Point mutations in a nanobody designed against a molybdopterin synthase subunit

The target was the molybdopterin synthase sulfur carrier subunit from Piscirickettsiaceae.

Target sequence: MSKVTVKLFASLMQYLPINSTKHHGFDYDITKNPTVGYLIDDLKLPRNVIHIVLLNGVYLDAETRDQKVLTDGDVLGFWPPVAGG

Starting nanobody, numbered sequentially along the chain: EVQLVESGGGVVQPGRSLRLSCAASGFTIREDAVHWVRQAPGKGLEWIGNIDNDNEIDYNPSLKSLVTISRDDSTNTLYLQMNSLRAEDTAIYYCARENYYDSYGYYQGGDISWGKGTLVTVSS

Modelled complex:
């Protein structure tokens, strides 16, 4: 079974499923090889709160991230905006 | 007021080691997650790793063999030890505080606070 680890940081923690593991993460089934954009919509993550998206620790540009295809073993992190008002 | 001040950056030769510090004030560093992140010139952010409130340390797998994160609770300071530095390690290094508590005090996650960064230049 193919999966990615999804990590939700700071205020995005409120969208974690019950019994989430340490480091704010949970496993997401990618049997259909979804894109990052598909995953965001499937998990109903608030796009207005997502600022930084890291794939395996590396920033995905906002204009191209939705089309990035996820593969087995990927770690996908979502960070909210910096507190700046 | 939450503040994070990185220090220890500078110009170093390839193959050398460098330790960065992140002095925290306005919160107790042991009670939150604290992260190291870097940004190379013209590139996006790269997450290095974090240490959380149960002392569990997590690293970016591509950097795990090159870095060590530690925390000194008595001085409220986060550290990043970098070894065998390479030209691609040239970047601004930031520390970040991840608040585990929301504005109501619940464990639902709060704000991210970032330092201003410290520049590391790896050059011969």
């Amino acid at each position: 079974m193919s999966k990615v680890t999804v990590k939700l940081f700071a205020s995005l923690m409120q969208y974690l499923p019950i019994n989430s593991t340490k480091h704010h993460g949970f496993d997401y089934d990618i049997t259909k090889n979804p894109t990052v954009g598909y995953l965001i919509d499937d998990l109903k993550l608030p796009r207005n709160v997502i600022h930084i998206v890291l794939l395996n620790g590396v920033y995905l540009d906002a204009e191209t991230r939705d089309q990035k295809v996820l593969t087995d073993g990927d770690v996908l992190g979502f960070w909210p905006p910096v507190a700046g008002g | 007021e939450v503040q994070l001040v990185e220090s220890g950056g500078g110009v170093v030769q390839p193959g050398r080691s460098l330790r960065l510090s992140c002095a925290a004030s306005g919160f107790t560093i042991r009670e939150d997650a604290v992260h190291w992140v870097r940004q190379a010139p013209g590139k996006g952010l790269e997450w290095i790793g974090n240490i959380d409130n149960d002392n569990e340390i997590d690293y970016n797998p591509s950097l795990k063999s090159l870095v060590t994160i530690s925390r000194d609770d008595s001085t409220n300071t986060l550290y990043l030890q970098m070894n065998s530095l390479r030209a691609e390690d040239t970047a601004i290094y930031y520390c970040a505080r991840e608040n585990y508590y929301d504005s109501y005090g619940y464990y639902q996650g709060g704000d991210i606070s970032w330092g201003k960064g410290t520049l590391v230049t790896v050059s011969s």

All structures, and every verdict on whether a mutation helped, hurt or left binding alone, came from computation rather than measurement.

1. The first round changed Y to H at position 100, in the binder's CDR3, and predicted affinity fell sharply. The tyrosine had packed against target M13 and H24, whereas the histidine variant could not be placed reliably on the target. A smaller, more polar ring may have covered those side chains too poorly.

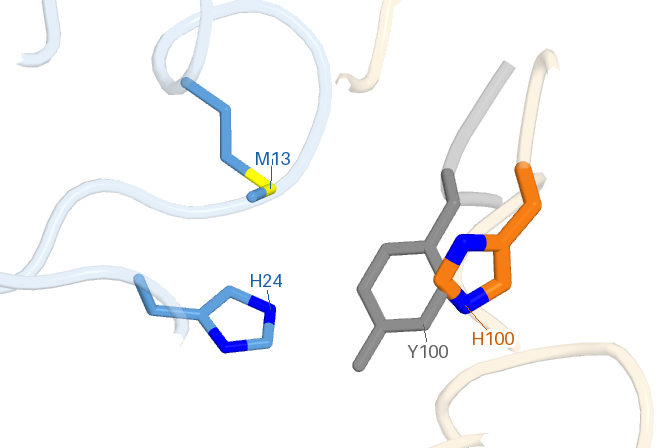
Y to H at position 100 beside target M13 and H24, with the old side chain gray, the new one orange and target residues blue. Only one of the repeated predictions is pictured each time, with dashes for its possible hydrogen bonds; the description keeps to bonds found in a majority of the models.

2. Changing G to A at position 109, also in CDR3, was predicted to weaken binding greatly. The glycine had only brushed target A10, S11 and M13, yet one added methyl group left the binding mode uncertain. The loop may have needed glycine's small size or backbone freedom here.

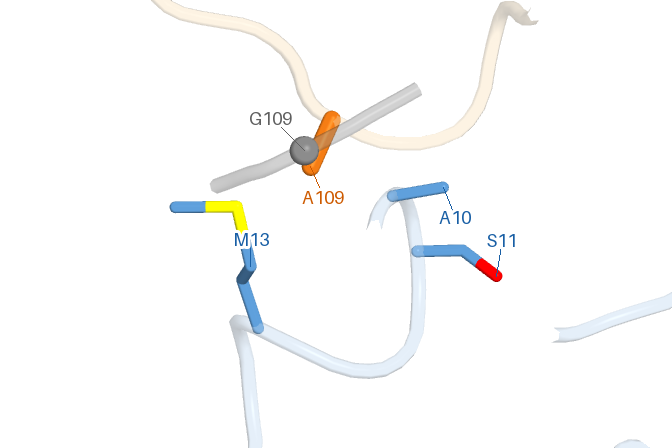
G to A at position 109, with target A10, S11 and M13.

3. With E to L at position 98 in CDR3, predicted affinity dropped steeply. The glutamate had packed against target F9 and A10 and hydrogen bonded to the target's A10 backbone and H24. No trustworthy complex emerged with leucine, plausibly because its side chain can pack but cannot form hydrogen bonds.

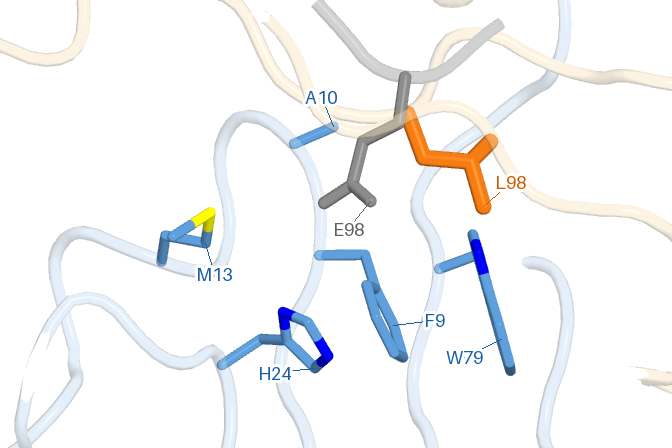
E to L at position 98, among target F9, A10, M13, H24 and W79.

4. In CDR2, D to E at position 58 was predicted to strengthen binding, and this variant became the parent sequence. Glutamate kept the salt bridge to target K7 and added packing against target H23, probably thanks to its extra reach. Elsewhere, binder E56 gained a hydrogen bond to target H23, and target H24 traded its hydrogen bond with binder E98 for one with binder Y107.

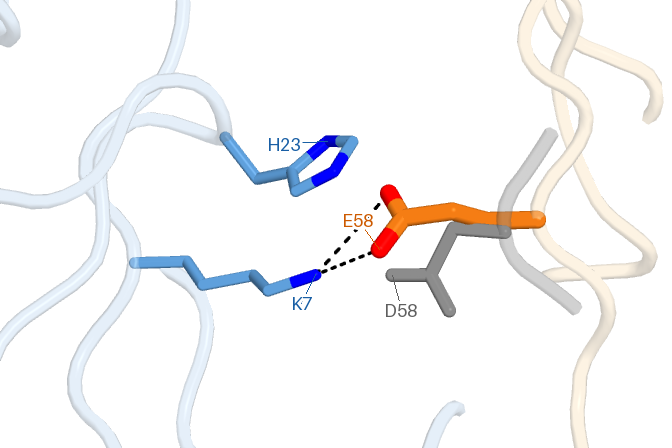
D to E at position 58, with target K7 and H23.

5. Mutating H to E at position 35 in CDR1 sent predicted affinity far below that of the new parent sequence. The histidine had rested against target F9 and W79, and the variant had no dependable placement. A negative charge was probably costly to bury against two aromatic rings.

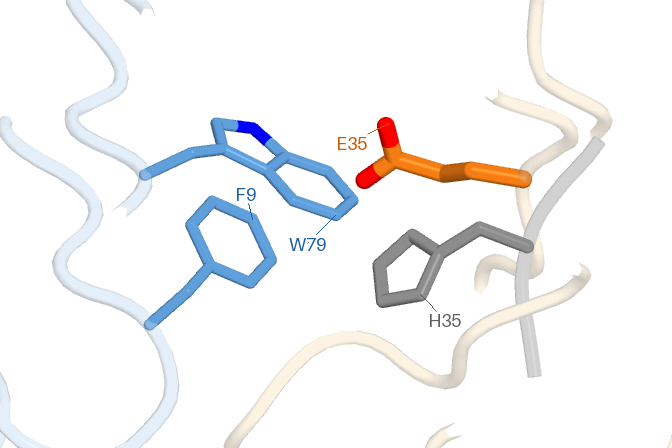
H to E at position 35, next to target F9 and W79.

6. This round tried Y to N at position 107 in CDR3, which was predicted to weaken binding severely. Tyrosine had packed against target M13 and H24 and hydrogen bonded to the latter, while asparagine, apparently too short, only grazed M13. Binder E56 lost its hydrogen bond to target H23 and binder E58 its packing there. A new hydrogen bond from binder Y100 to that histidine did not compensate.

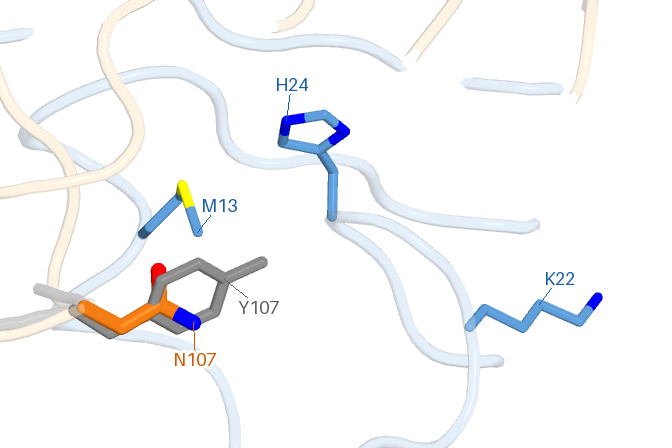
Y to N at position 107, with target M13, K22 and H24.

7. Predicted affinity fell a long way with E to H at position 58. The mutation removed the carboxylate that had paired with target K7, from a side chain that also lay against target H23, and the complex could no longer be modelled with confidence. Histidine, being mostly neutral, was presumably a poor partner for lysine.

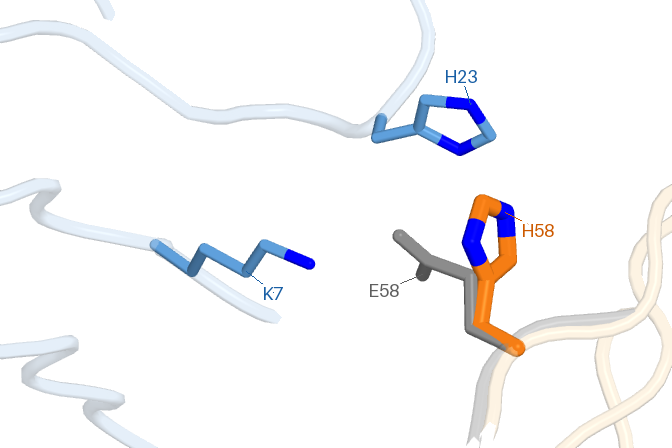
E to H at position 58, with the variant laid onto the parent's pose near target K7 and H23.

8. At the same site, E to N at position 58 was also predicted to weaken binding greatly, leaving no clear bound arrangement. Asparagine is about the size of the original aspartate, which had formed the salt bridge to target K7. That comparison pointed to the missing charge as the likely cause.

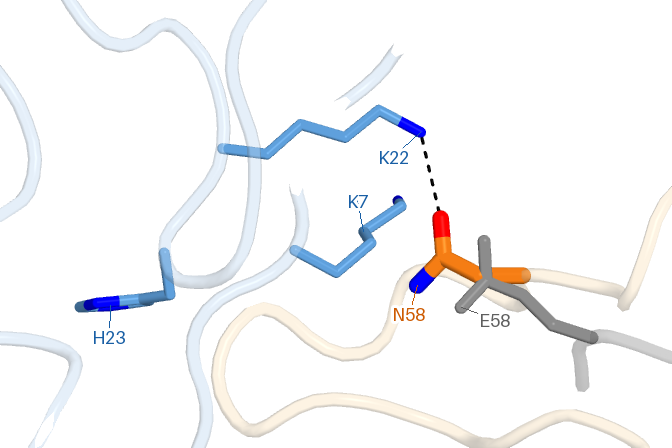
E to N at position 58, with target K7, K22 and H23.

9. Back in CDR3, Q to T at position 108 brought a large fall in predicted affinity. The glutamine's backbone had hydrogen bonded to the backbone of target Q14, and the variant found no convincing fit. Threonine has the same backbone groups, so that contact alone did not explain the result.

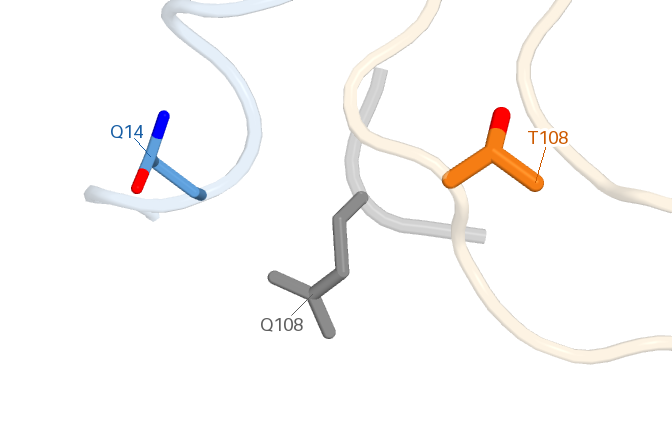
Q to T at position 108, beside target Q14.

10. Swapping E to R at position 56 in CDR2 was predicted to weaken binding. Glutamate had packed against target K22 and H23, with a salt bridge to the first and a hydrogen bond to the second. Arginine merely skimmed H23, as might be expected of a positive charge near a lysine. Binder E58 also lost its packing on target H23, and the hydrogen bond to target H24 passed from binder Y107 back to E98.

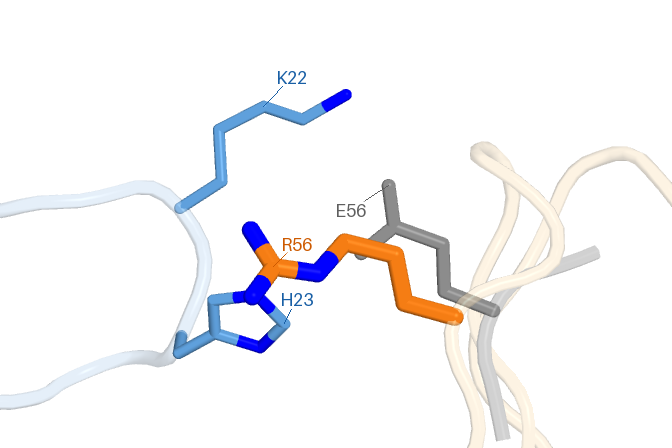
E to R at position 56, with target K22 and H23.

11. After Q to Y at position 108, predicted affinity was far lower. The parent sequence had a backbone hydrogen bond to target Q14 here, but the variant's position on the target was unresolved. The bulky ring may have disturbed the loop, though there were no reliable contacts to confirm it.

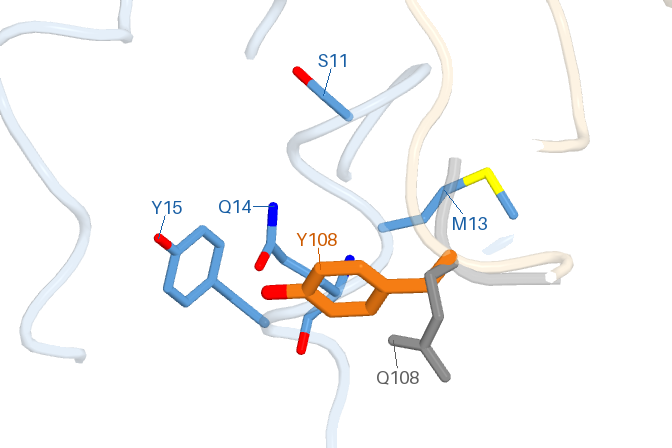
Q to Y at position 108, with the variant laid onto the parent's pose near target S11, M13, Q14 and Y15.

12. The mutation G to R at position 109 was predicted to weaken binding drastically. Glycine's light contact with target A10, S11 and M13 gave way to a complex too uncertain to interpret. Since alanine had fared similarly, having a side chain at all seemed a likelier problem than the charge.

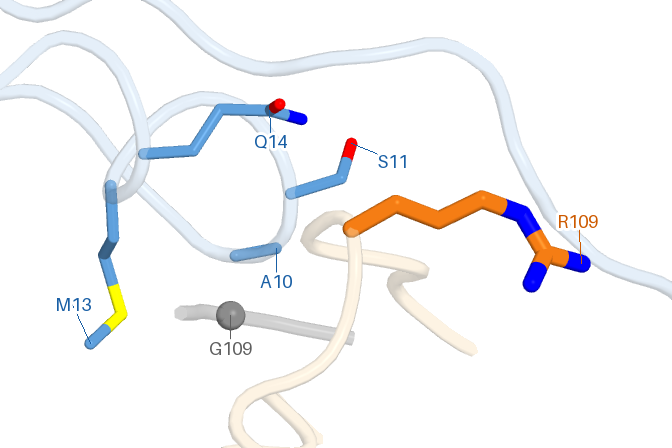
G to R at position 109, with the variant laid onto the parent's pose near target A10, S11, M13 and Q14.

13. Predicted affinity fell with Y to R at position 100, though less than it had with histidine. Arginine kept the packing against target M13 and H24 and even added a hydrogen bond to H24. The cost may have lain elsewhere, as binder I112 stopped packing against target A10 and P80, and binder E58 against target H23.

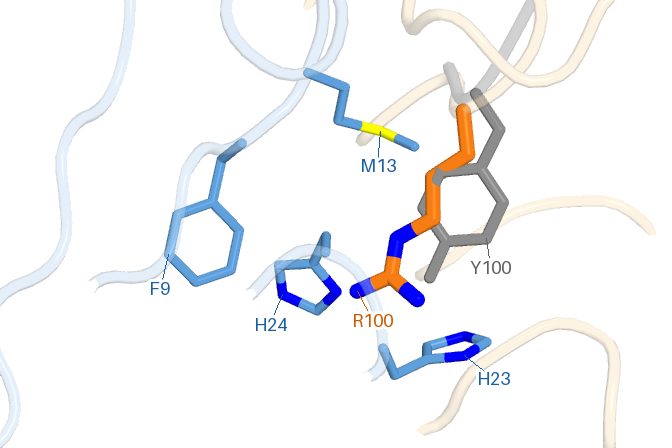
Y to R at position 100, with target F9, M13, H23 and H24.

14. Changing Y to S at position 100 lowered predicted affinity heavily, and no credible binding mode remained. Serine has little surface to offer target M13 and H24. Together, the three replacements suggested that this position needed a long side chain, with tyrosine's broad ring suiting it best.

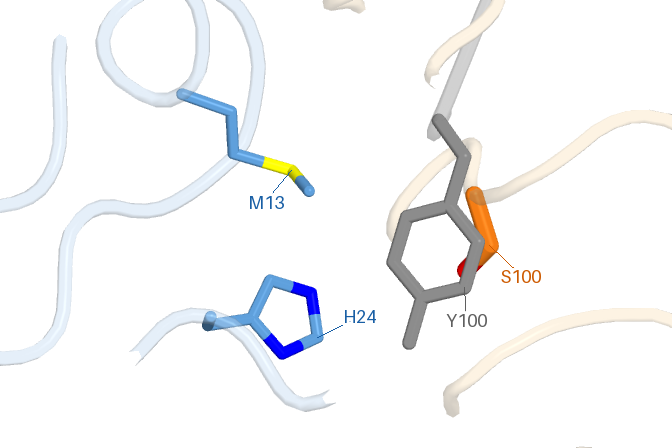
Y to S at position 100, beside target M13 and H24.

15. With D to Y at position 52 in CDR2, predicted affinity rose, and the mutation joined E58 in the parent sequence. Aspartate had hardly reached target H23, whereas tyrosine packed against it and hydrogen bonded to target K7, apparently filling unused space. Binder D54 also gained packing and a hydrogen bond with target H23. In exchange, that histidine lost its hydrogen bond to binder E56 and its packing with binder E58, and binder W47 no longer packed against target W79.

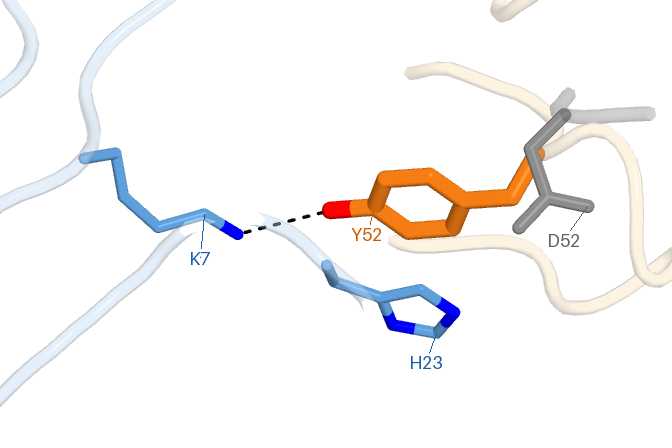
D to Y at position 52, with target K7 and H23.

16. In CDR3, G to A at position 110 was predicted to weaken binding greatly. The glycine had made a backbone-to-backbone hydrogen bond with target S11, and the alanine variant could not be docked with any certainty. Such a close approach of two main chains may have left no room for a methyl group.

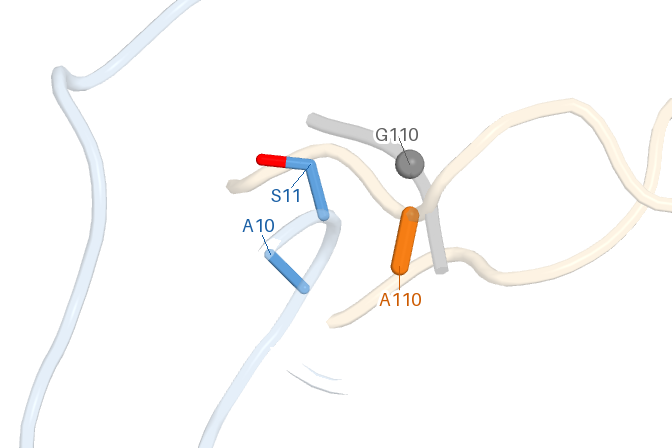
G to A at position 110, with target A10 and S11.

17. This round repeated Q to T at position 108, now alongside binder Y52, and predicted affinity held about level, so the mutation was not kept. In this parent sequence, glutamine only lightly touched target A10, S11, M13 and Q14. Threonine restored the backbone hydrogen bond to target Q14 and packed against it, without a net benefit. The contrast with round 9 suggested that a mutation's effect could depend on changes in another loop.

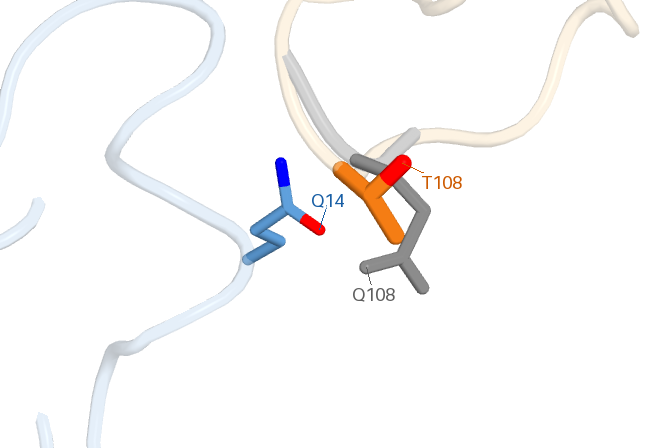
Q to T at position 108, shown with target Q14.

18. A steep fall in predicted affinity followed G to L at position 110. Where glycine had bonded to the backbone of target S11, leucine gave no well-defined complex. As with alanine, crowding or a strained backbone was the likely reason.

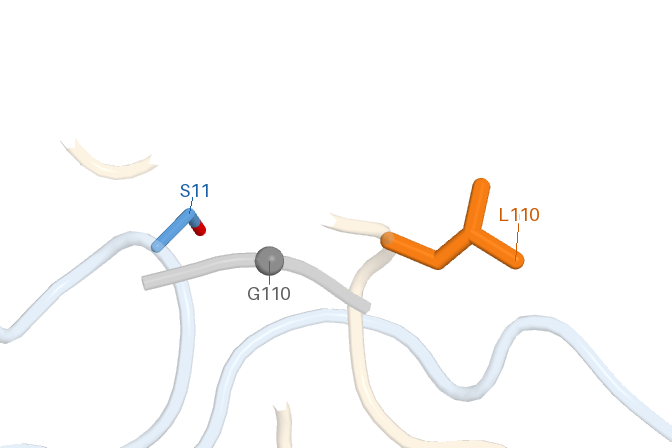
G to L at position 110, beside target S11.

19. Mutating G to S at position 109 was predicted to weaken binding by a wide margin. Glycine had sat just within reach of target A10, S11 and M13, but serine made no consistent target contact, and binder Y107 lost its hydrogen bond to target H24. That loss two residues away was consistent with a change in loop shape.

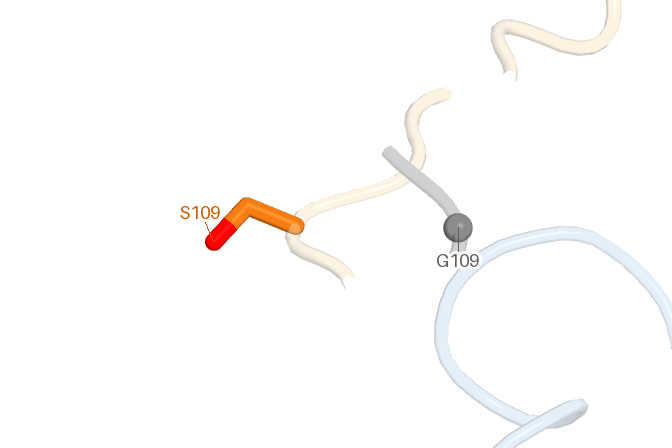
G to S at position 109, with the parent binder laid onto the new pose and no target residue close enough to draw.

The best design overall came from round 15 and carried two mutations, D to Y at position 52 and D to E at position 58. It was predicted to bind far more strongly than the starting nanobody, and its interface was modelled with confidence.

Final sequence: EVQLVESGGGVVQPGRSLRLSCAASGFTIREDAVHWVRQAPGKGLEWIGNIYNDNEIEYNPSLKSLVTISRDDSTNTLYLQMNSLRAEDTAIYYCARENYYDSYGYYQGGDISWGKGTLVTVSS

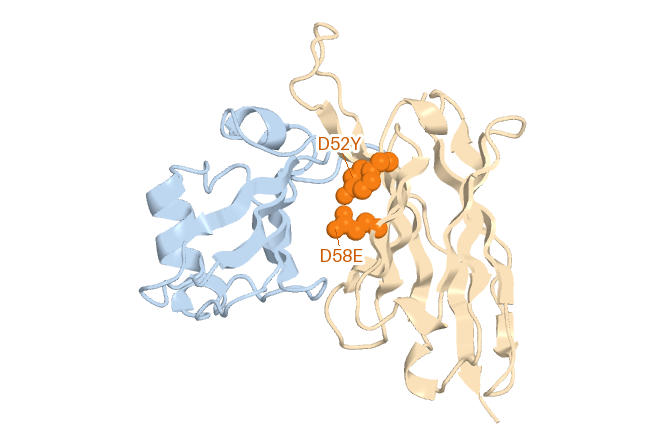
The whole final complex, with the target pale blue, the binder pale orange and the changed binder side chains, Y52 and E58, as orange spheres.

For this target, the predictions favored an acidic CDR2 facing the target's K7, K22 and H23. Binder E58 paired with target K7 and binder D54 and E56 with target K22, while position 52, where aspartate had made no salt bridge, did better as tyrosine. They also favored large aromatic side chains at binder positions 100 and 107 against target M13 and H24, histidine at 35 against target F9 and W79, and a hydrogen-bonding glutamate at 98 by the backbone of target A10. Glycine was preferred at binder positions 109 and 110 over every replacement tried.

Binder L45, W47, I112 and W114 supplied hydrophobic packing on the target surface that included I52, L54, W79 and V82, with backbone hydrogen bonds from the first three. None was mutated, so their importance rested on modelled contacts alone.

The changes to avoid in the binder, according to the predictions, were removing the negative charge at 58 or 98, reversing it at 56, placing an acid at 35, replacing the tyrosines at 100 and 107, and adding a side chain at 109 or 110. Position 108 was safest as glutamine, since threonine was tolerated only once Y52 was present.